# Changing a minibinder against a Vagococcus solute-binding protein

The surface this binder covers has a hydrophobic helix near the target's N terminus, an alanine-rich helical patch with glutamates nearby, and a pocket lined with aromatic and polar side chains. The target is a solute-binding protein family 3/N-terminal domain-containing protein from Vagococcus, and the sequence shown may be a single domain of it.

Target: MMKKRLMKTVMVSFVVLTGAGLTACGSQKEESKTTKKETLVVGVDDTFVPMGFRDENDEIVGFDIDLAKEVGKELGMKTKIQPVDWSMKETELLTNKIDVIWNGYTVTPEREKKVAFTMPYLKNEQVIVVLKDSGIKTYADFKNKKVGAQEGSSGEAALLAEPEKLLSYTTSREPIGYPTFTEAFLDLKNKQVDGFIIDSVYAEYYISKSDDGNLYDILPSEFEEEDYAVGVNPKNKGLVEDINKASVSLKEKGKVQEISKKWFGDDRTLIETK

Starting binder, 64 residues in three helices: SDDDEEDEKAFEKLLEEAAAYVNKNRGKKSTAELIDKIREILEKYGFDDEKLFRKVVRSFFARH

Predicted complex (target, then binder):
Amino acid sequence: MMKKRLMKTVMVSFVVLTGAGLTACGSQKEESKTTKKETLVVGVDDTFVPMGFRDENDEIVGFDIDLAKEVGKELGMKTKIQPVDWSMKETELLTNKIDVIWNGYTVTPEREKKVAFTMPYLKNEQVIVVLKDSGIKTYADFKNKKVGAQEGSSGEAALLAEPEKLLSYTTSREPIGYPTFTEAFLDLKNKQVDGFIIDSVYAEYYISKSDDGNLYDILPSEFEEEDYAVGVNPKNKGLVEDINKASVSLKEKGKVQEISKKWFGDDRTLIETK
Amino acid sequence: SDDDEEDEKAFEKLLEEAAAYVNKNRGKKSTAELIDKIREILEKYGFDDEKLFRKVVRSFFARH
Repeated sequence: MMKKRLMKTVMVSFVVLTGAGLTACGSQKEESKTTKKETLVVGVDDTFVPMGFRDENDEIVGFDIDLAKEVGKELGMKTKIQPVDWSMKETELLTNKIDVIWNGYTVTPEREKKVAFTMPYLKNEQVIVVLKDSGIKTYADFKNKKVGAQEGSSGEAALLAEPEKLLSYTTSREPIGYPTFTEAFLDLKNKQVDGFIIDSVYAEYYISKSDDGNLYDILPSEFEEEDYAVGVNPKNKGLVEDINKASVSLKEKGKVQEISKKWFGDDRTLIETK
Repeated sequence: SDDDEEDEKAFEKLLEEAAAYVNKNRGKKSTAELIDKIREILEKYGFDDEKLFRKVVRSFFARH
């Protein structure tokens, strides 16, 4: 019979694990090394709407792109947006081929072992989109209804990991699979599905830009949220501090709010002034 | 403490086993099958905390 383990202590200790073998001796203050650099090389996947993606003109645009460019300006640096093979992003960072990873980069325990993170700047949640005229206001209102998900998505995983929150109410107790969010939105509009799970950053962008966005409601998330932050080489702690300070300064200047309104229709960033 | 250190080592092995399974089977097995296996692996190592389970699942299914 296996002994059950207590998780609260393990989770806290896990965050500290990377410090157990630390060597304070021999480290030099990395302060200001990045402030001498003329160009901030920003690693992206360029496929993540609306964080960093290709527009109709094949230009890399998005919330993260705009924020990275403004941070670069604040630091006196030009920005170079560098597409990378996303499977190699940490290698590119650790070998200094890019200075930062900045394209909806989720903070996870595994990544915290490999990279240094800035303060989180945005929250992403798995939310449920419904039609306003459906009368669906809570997850329990999905009794005898259908919920969709993009196949293989983090939203599908969230539904399946906690079926008691939503799936258990639904007719099939399984999500209706969609290859794309566009197909899910079409089926919702045509009432072929009663709602679907999606990343909040995508939903807010799509609805804010859509001519028929007023047809939709977003139900509050009941799933675990994720934080987006900038990944930096752990040997470059000065750049982490520089980005954090620049982000706070941009928030104070109203620039963060301007970028957030452009992409999401409101100010939803985690960046706070003191 | 010694108990905390044992739990940390068990969690590291859990993450390694889960990553090996998911990397091998992503695109070959359904999301439901992958999540069921992750829960099985957590239980094998003695973890039954739902918050931890959710964080581990998100580690493997975060898009970026």

Every structure and binding outcome here is a prediction from a computed interface, not a measurement. Each step alters the template, meaning the best design so far.

## Step 1: D to Y at position 7

In the binder's first helix, D7 forms a salt bridge with target R5 and touches target V10. In this binder, D to Y is not predicted to alter binding appreciably. The pose shifts, and Y7 only grazes target M7, so the salt bridge seems dispensable. The template keeps D7.

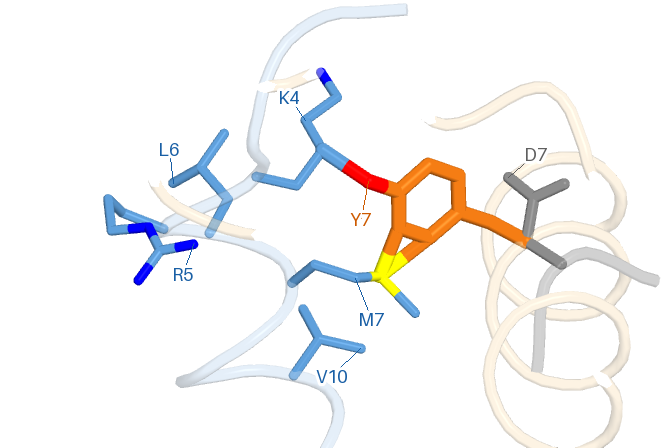
D to Y at position 7, with the old side chain gray, the new one orange, and target residues including R5, M7 and V10 blue. These views use one predicted model apiece and draw its polar contacts as dashes; the discussion ignores those that don't recur across predictions.

## Step 2: I to V at position 35

The binder is changed by I to V in its second helix, where I35 rests against target A157. What follows for predicted binding is enhancement. V35 touches target A157 and A161, and binder V57 now reaches A157 too. The smaller side chain may let the helices settle closer to these alanines. V35 enters the template.

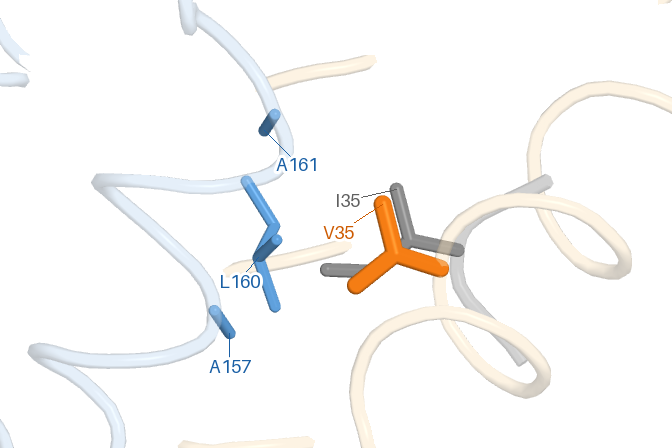
I to V at position 35, with target A157, L160 and A161.

## Step 3: H to I at position 64

The binder's last residue, H64, lies against target F48 and W86 and hydrogen-bonds to target D45 and the N103 backbone. For H to I, predicted binding is far lower. The variant has no reliable placement on the target. Isoleucine offers neither a ring nor side-chain hydrogen bonds, which this pocket probably favors. H64 stays.

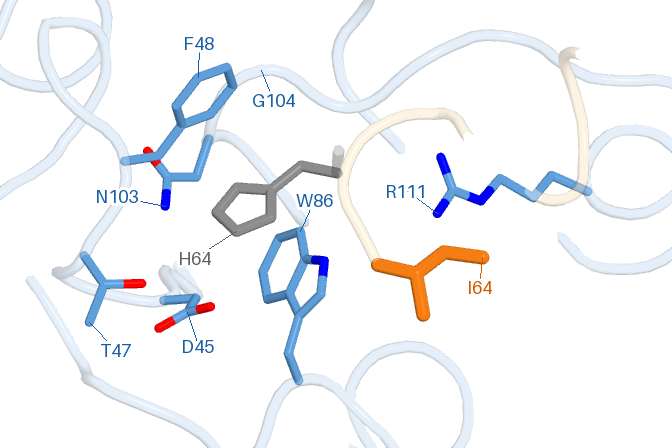
H to I at position 64, overlaid on the template's pose, with target D45, F48, W86 and N103.

## Step 4: R to N at position 63

R63, in the binder's tail, leans on target F48. The R to N variant is predicted to leave this binder about as able to bind. N63 hydrogen-bonds to target S154 and D199, but binder H64 loses its bond to the target's N103 backbone, so gains and losses may cancel. The template is unchanged.

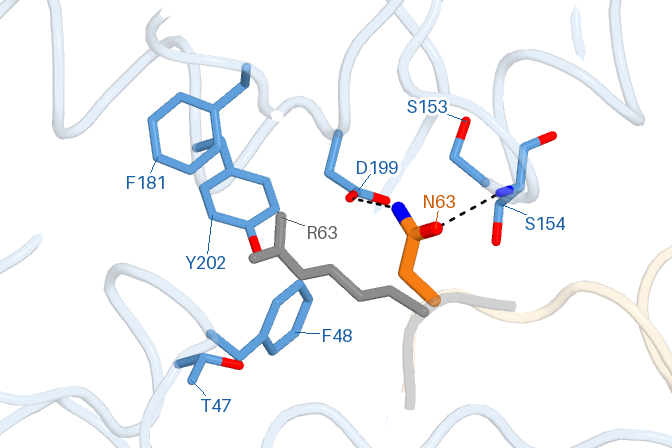
R to N at position 63, with target F48, S154 and D199.

## Step 5: E to D at position 12

E12, in the binder's first helix, forms a salt bridge with target K113. The E to D substitution is roughly neutral for predicted affinity. The shorter aspartate makes no lasting target contact, suggesting that the bridge contributes little. E12 stays.

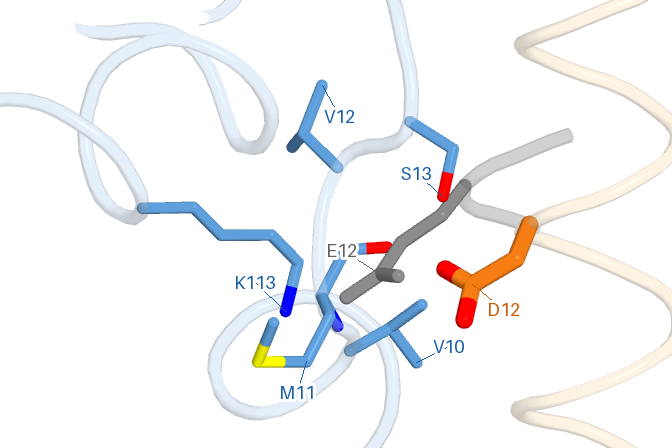
E to D at position 12, with target M11 and K113.

## Step 6: F to Q at position 61

F61, just past the binder's third helix, sits against target S154 and A157. In this binder, F to Q is predicted to reduce binding greatly. No dependable pose emerges. Flexible, polar glutamine probably cannot replace the ring's packing. The template keeps F61.

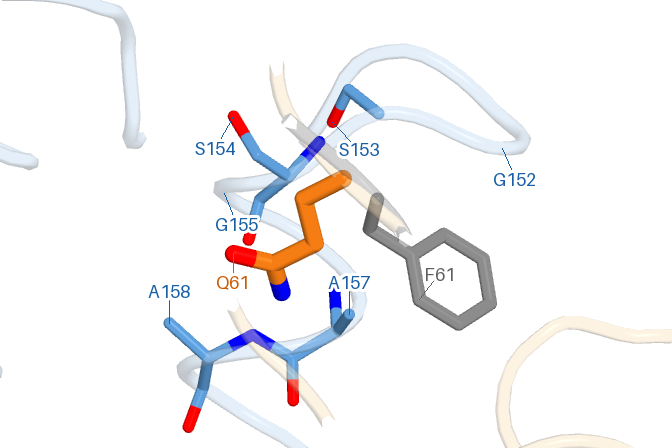
F to Q at position 61, overlaid on the template's pose, with target S154 and A157.

## Step 7: R to V at position 39

The binder is changed by R to V in its second helix, where R39 only brushes target A161. The predicted result is severely impaired binding. The variant cannot be placed with confidence, which so faint a contact does not explain. Arginine may support the binder's own fold, and it is retained.

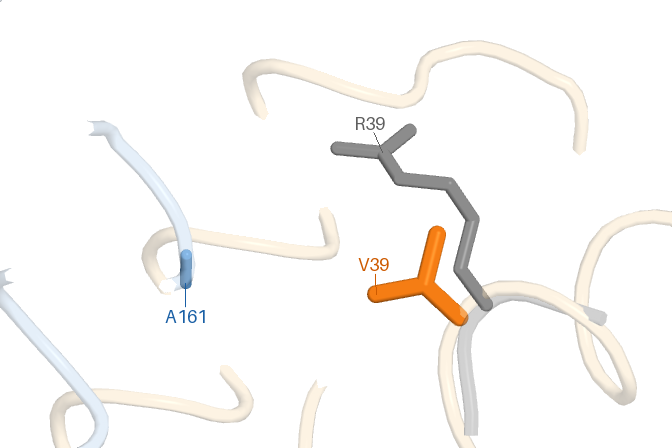
R to V at position 39, overlaid on the template's pose, with target A161.

## Step 8: E to F at position 12

Binder E12, still paired with target K113, now becomes phenylalanine. For E to F, modelled binding is far lower, and the pose is uncertain. Aspartate gives up the same salt bridge harmlessly, so the likelier cause is the bulky ring or the missing negative charge. E12 stays.

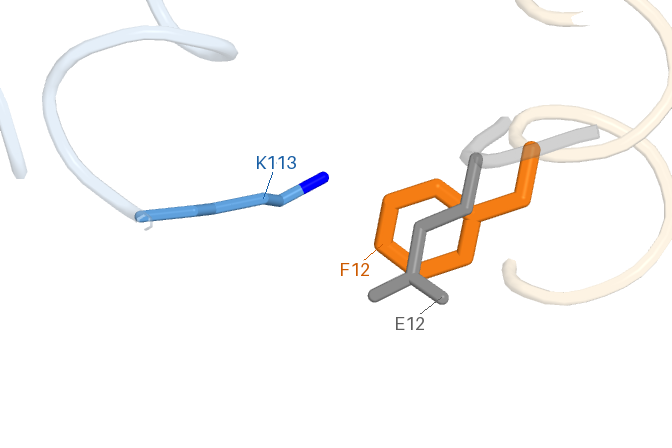
E to F at position 12, with target K113.

## Step 9: V to I at position 35 and R to K at position 58

Binder V35 touches target A157 and A161. R58, in the binder's third helix, lies along target E225 and E226 and bonds to the E225 backbone. The double variant is predicted to leave this binder less able to bind.

I35 trades target A161 for L160, binder V57 leaves target A157, and K58 keeps the backbone bond. Undoing step 2 is a plausible cause, though the lysine's share is unknown. Neither change is kept.

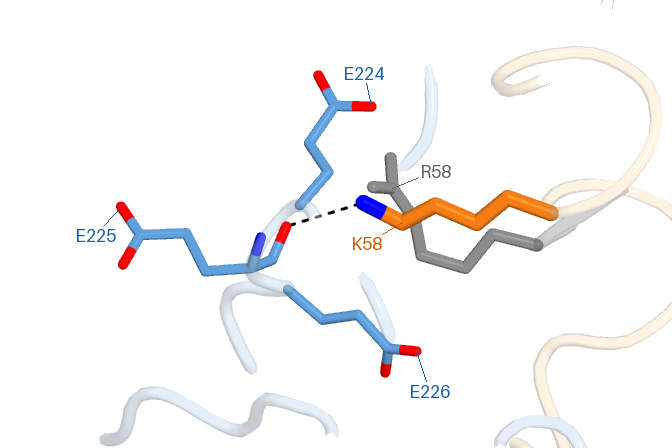
R to K at position 58, with target E224, E225 and E226.

## Step 10: R to Q at position 26 and F to Y at position 61

Binder loop residue R26 skims target G152, while binder F61 contacts target S154 and A157. Together, the substitutions reduce predicted affinity. Q26 has no stable target contact, Y61 keeps the ring's partners, and binder H64 loses its bond to the target's N103 backbone. The added hydroxyl might disturb the tail, but either change could be responsible. Both are dropped.

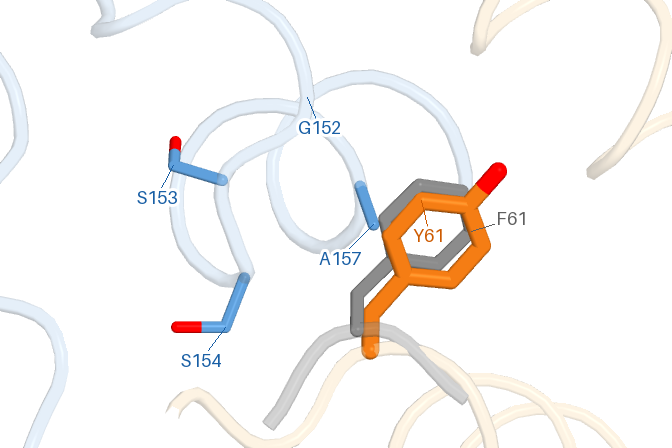
F to Y at position 61, with target G152, S154 and A157.

## Step 11: R to S at position 63

Binder R63, resting on target F48, becomes serine. In this binder, R to S is predicted to boost binding. The pose shifts, and S63 hydrogen-bonds to target N124, E226 and Y228. Its small hydroxyl side chain seems to fit a polar niche that neither arginine nor asparagine uses. S63 enters the template.

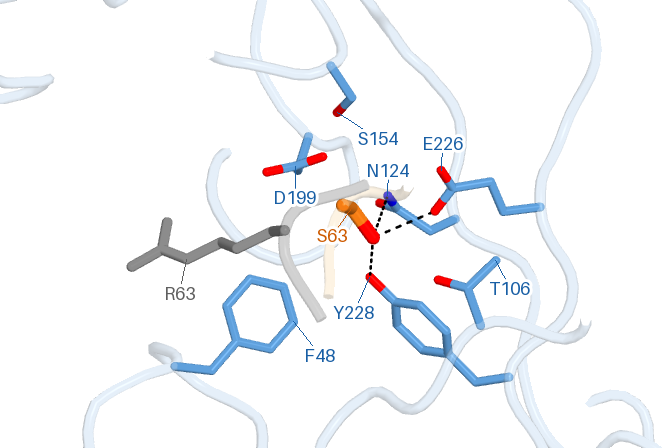
R to S at position 63, with target F48, N124, E226 and Y228.

## Step 12: R to K at position 58 and S to N at position 63

The binder is changed at R58, now salt-bridged to target E224, and at S63, bonded to target N124, E226 and Y228. What follows for predicted binding is impairment. In a shifted pose, K58 keeps the bridge, while N63 turns to target F48, S154 and D199. Losing the serine's bonds may be the cost, although this pair cannot establish that. The template stands.

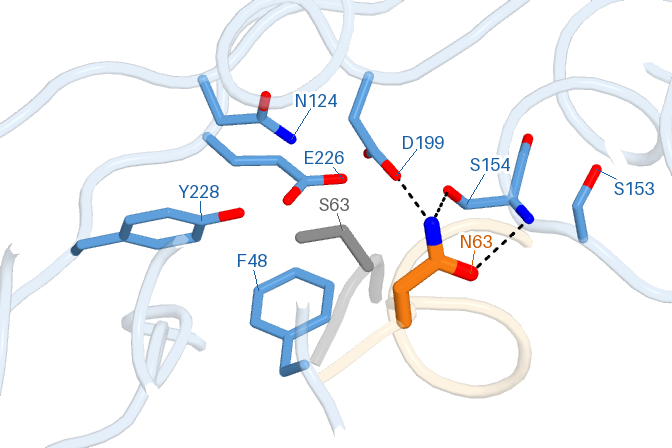
S to N at position 63, with target N124, S154, D199, E226 and Y228.

## Step 13: D to E at position 4

D4, early in the binder's first helix, hydrogen-bonds to target T9. The D to E substitution is about neutral for computed affinity. E4 makes only glancing contact with target R5 and T9, so that bond appears to matter little. D4 stays.

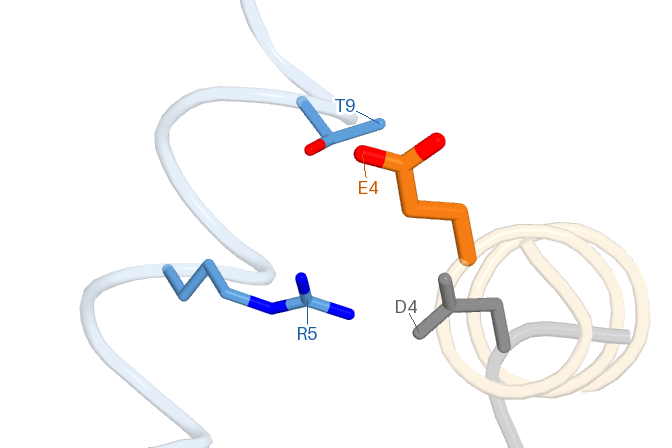
D to E at position 4, with target R5 and T9.

## Step 14: R to P at position 54 and R to K at position 58

In the binder's third helix, R54 forms a salt bridge with target E162, as R58 does with target E224. This variant is predicted to leave the binder better able to bind.

P54 still touches target E162, without the bridge. K58 pairs with target E226 and hydrogen-bonds to target S154, while binder K55 takes over target E224. Proline often disrupts helices but may be tolerated near the start of this one, and the lysines may match the acidic surface better. Neither change earns the credit alone, especially as K58 also appears in steps 9 and 12. Both enter the template.

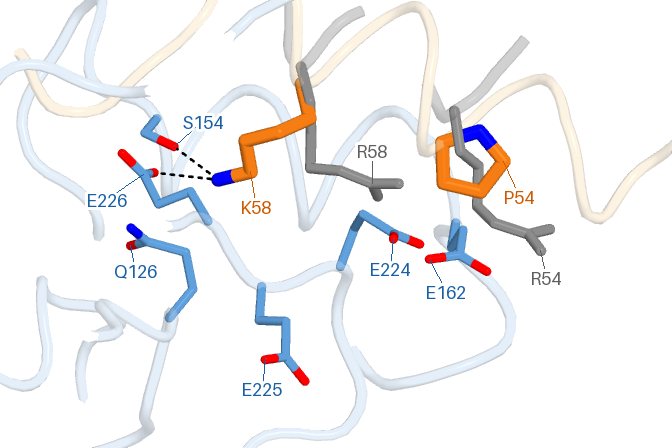
R to P at position 54 and R to K at position 58, with target S154, E162, E224 and E226.

## Step 15: S to N at position 63

Binder S63, bonded to target N124, E226 and Y228, becomes asparagine. For S to N alone, predicted binding is lower. N63 again turns to target F48, S154 and D199, and binder K58 loses its bonds to target S154 and E226. Asparagine probably both vacates the serine's niche and competes with the lysine for S154. The template keeps S63.

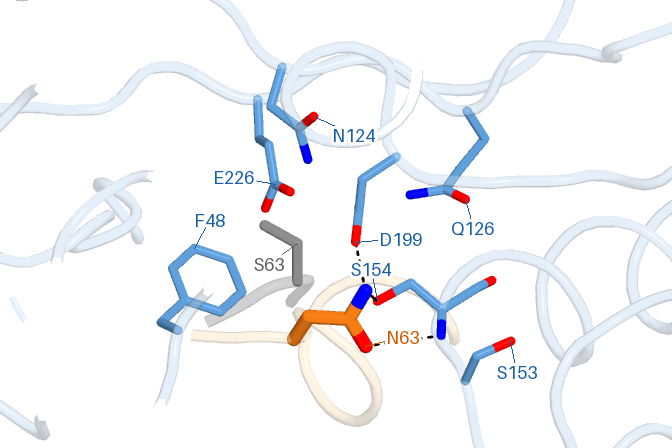
S to N at position 63, with target F48, N124, S154, D199 and E226.

## Step 16: E to T at position 8

E8, in the binder's first helix, has no persistent target contact in this template. In this binder, E to T is expected to leave binding much as it is. T8 also stays clear of the target, which likely explains the indifference. E8 stays.

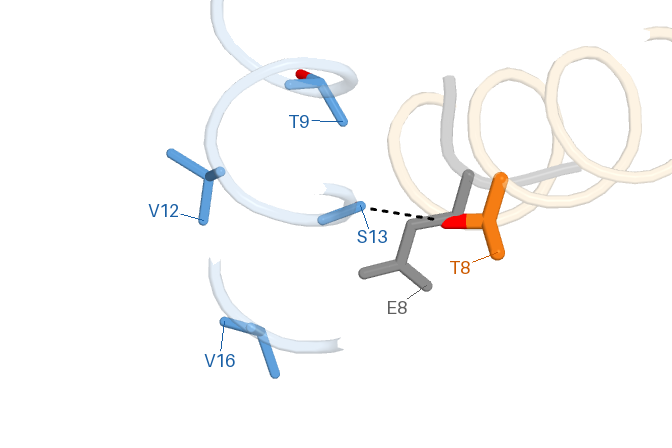
E to T at position 8, with target T9, V12, S13 and V16.

## Step 17: A to G at position 62 and H to L at position 64

The binder is changed at A62, which touches target T106, and at H64, whose hydrogen-bond partners include target D45, W86 and N103. What follows for predicted binding is a large impairment.

G62 merely grazes target S154. L64 occupies the pocket, but its only hydrogen bond runs from its backbone to target R111. Taken with step 3, this suggests that hydrophobic bulk cannot replace histidine, though glycine's flexibility may also contribute. Neither change is kept.

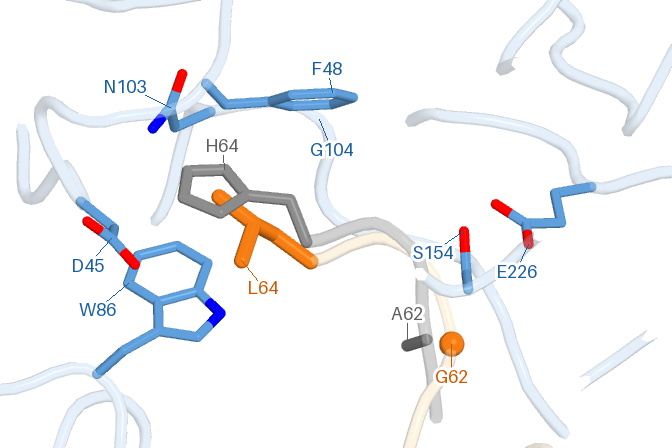
A to G at position 62 and H to L at position 64, with target D45, F48, W86, N103 and S154.

## The final design and what the target wants

The best design overall comes from step 14. It carries I to V at position 35, R to P at position 54, R to K at position 58 and R to S at position 63. It is predicted to bind far better than the starting binder, through a confidently modelled interface.

Final binder: SDDDEEDEKAFEKLLEEAAAYVNKNRGKKSTAELVDKIREILEKYGFDDEKLFPKVVKSFFASH

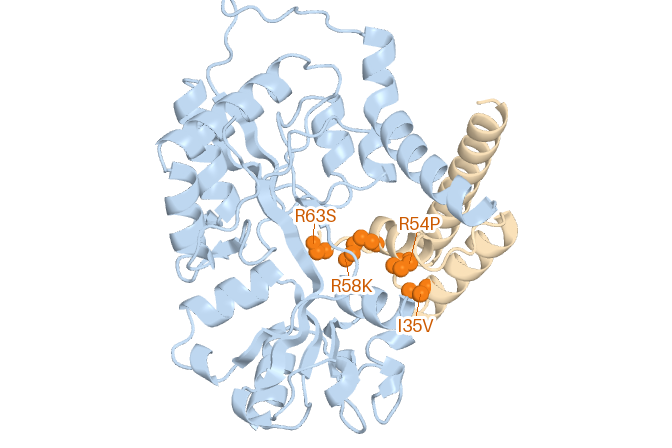
The whole final complex, with the target pale blue, the binder pale orange and side chains that differ from the start as orange spheres.

The predictions favor a closely fitted binder tail: histidine at 64 for the target's aromatic, polar pocket, serine at 63 for target N124, E226 and Y228, and phenylalanine at 61 against target A157. At binder position 35, they prefer valine to the larger isoleucine over the target's alanines. They also favor binder P54 and K58 as a pair, with binder K55 and K58 meeting target E224 and E226.

The polar contacts tried at binder positions 4, 7 and 12 appear individually dispensable. The predictions argue against aliphatic residues at 64, glutamine at 61 and asparagine in place of serine at 63. They also disfavor phenylalanine at 12 and valine at 39, so a binder residue whose target contacts seem minor is not necessarily free to change.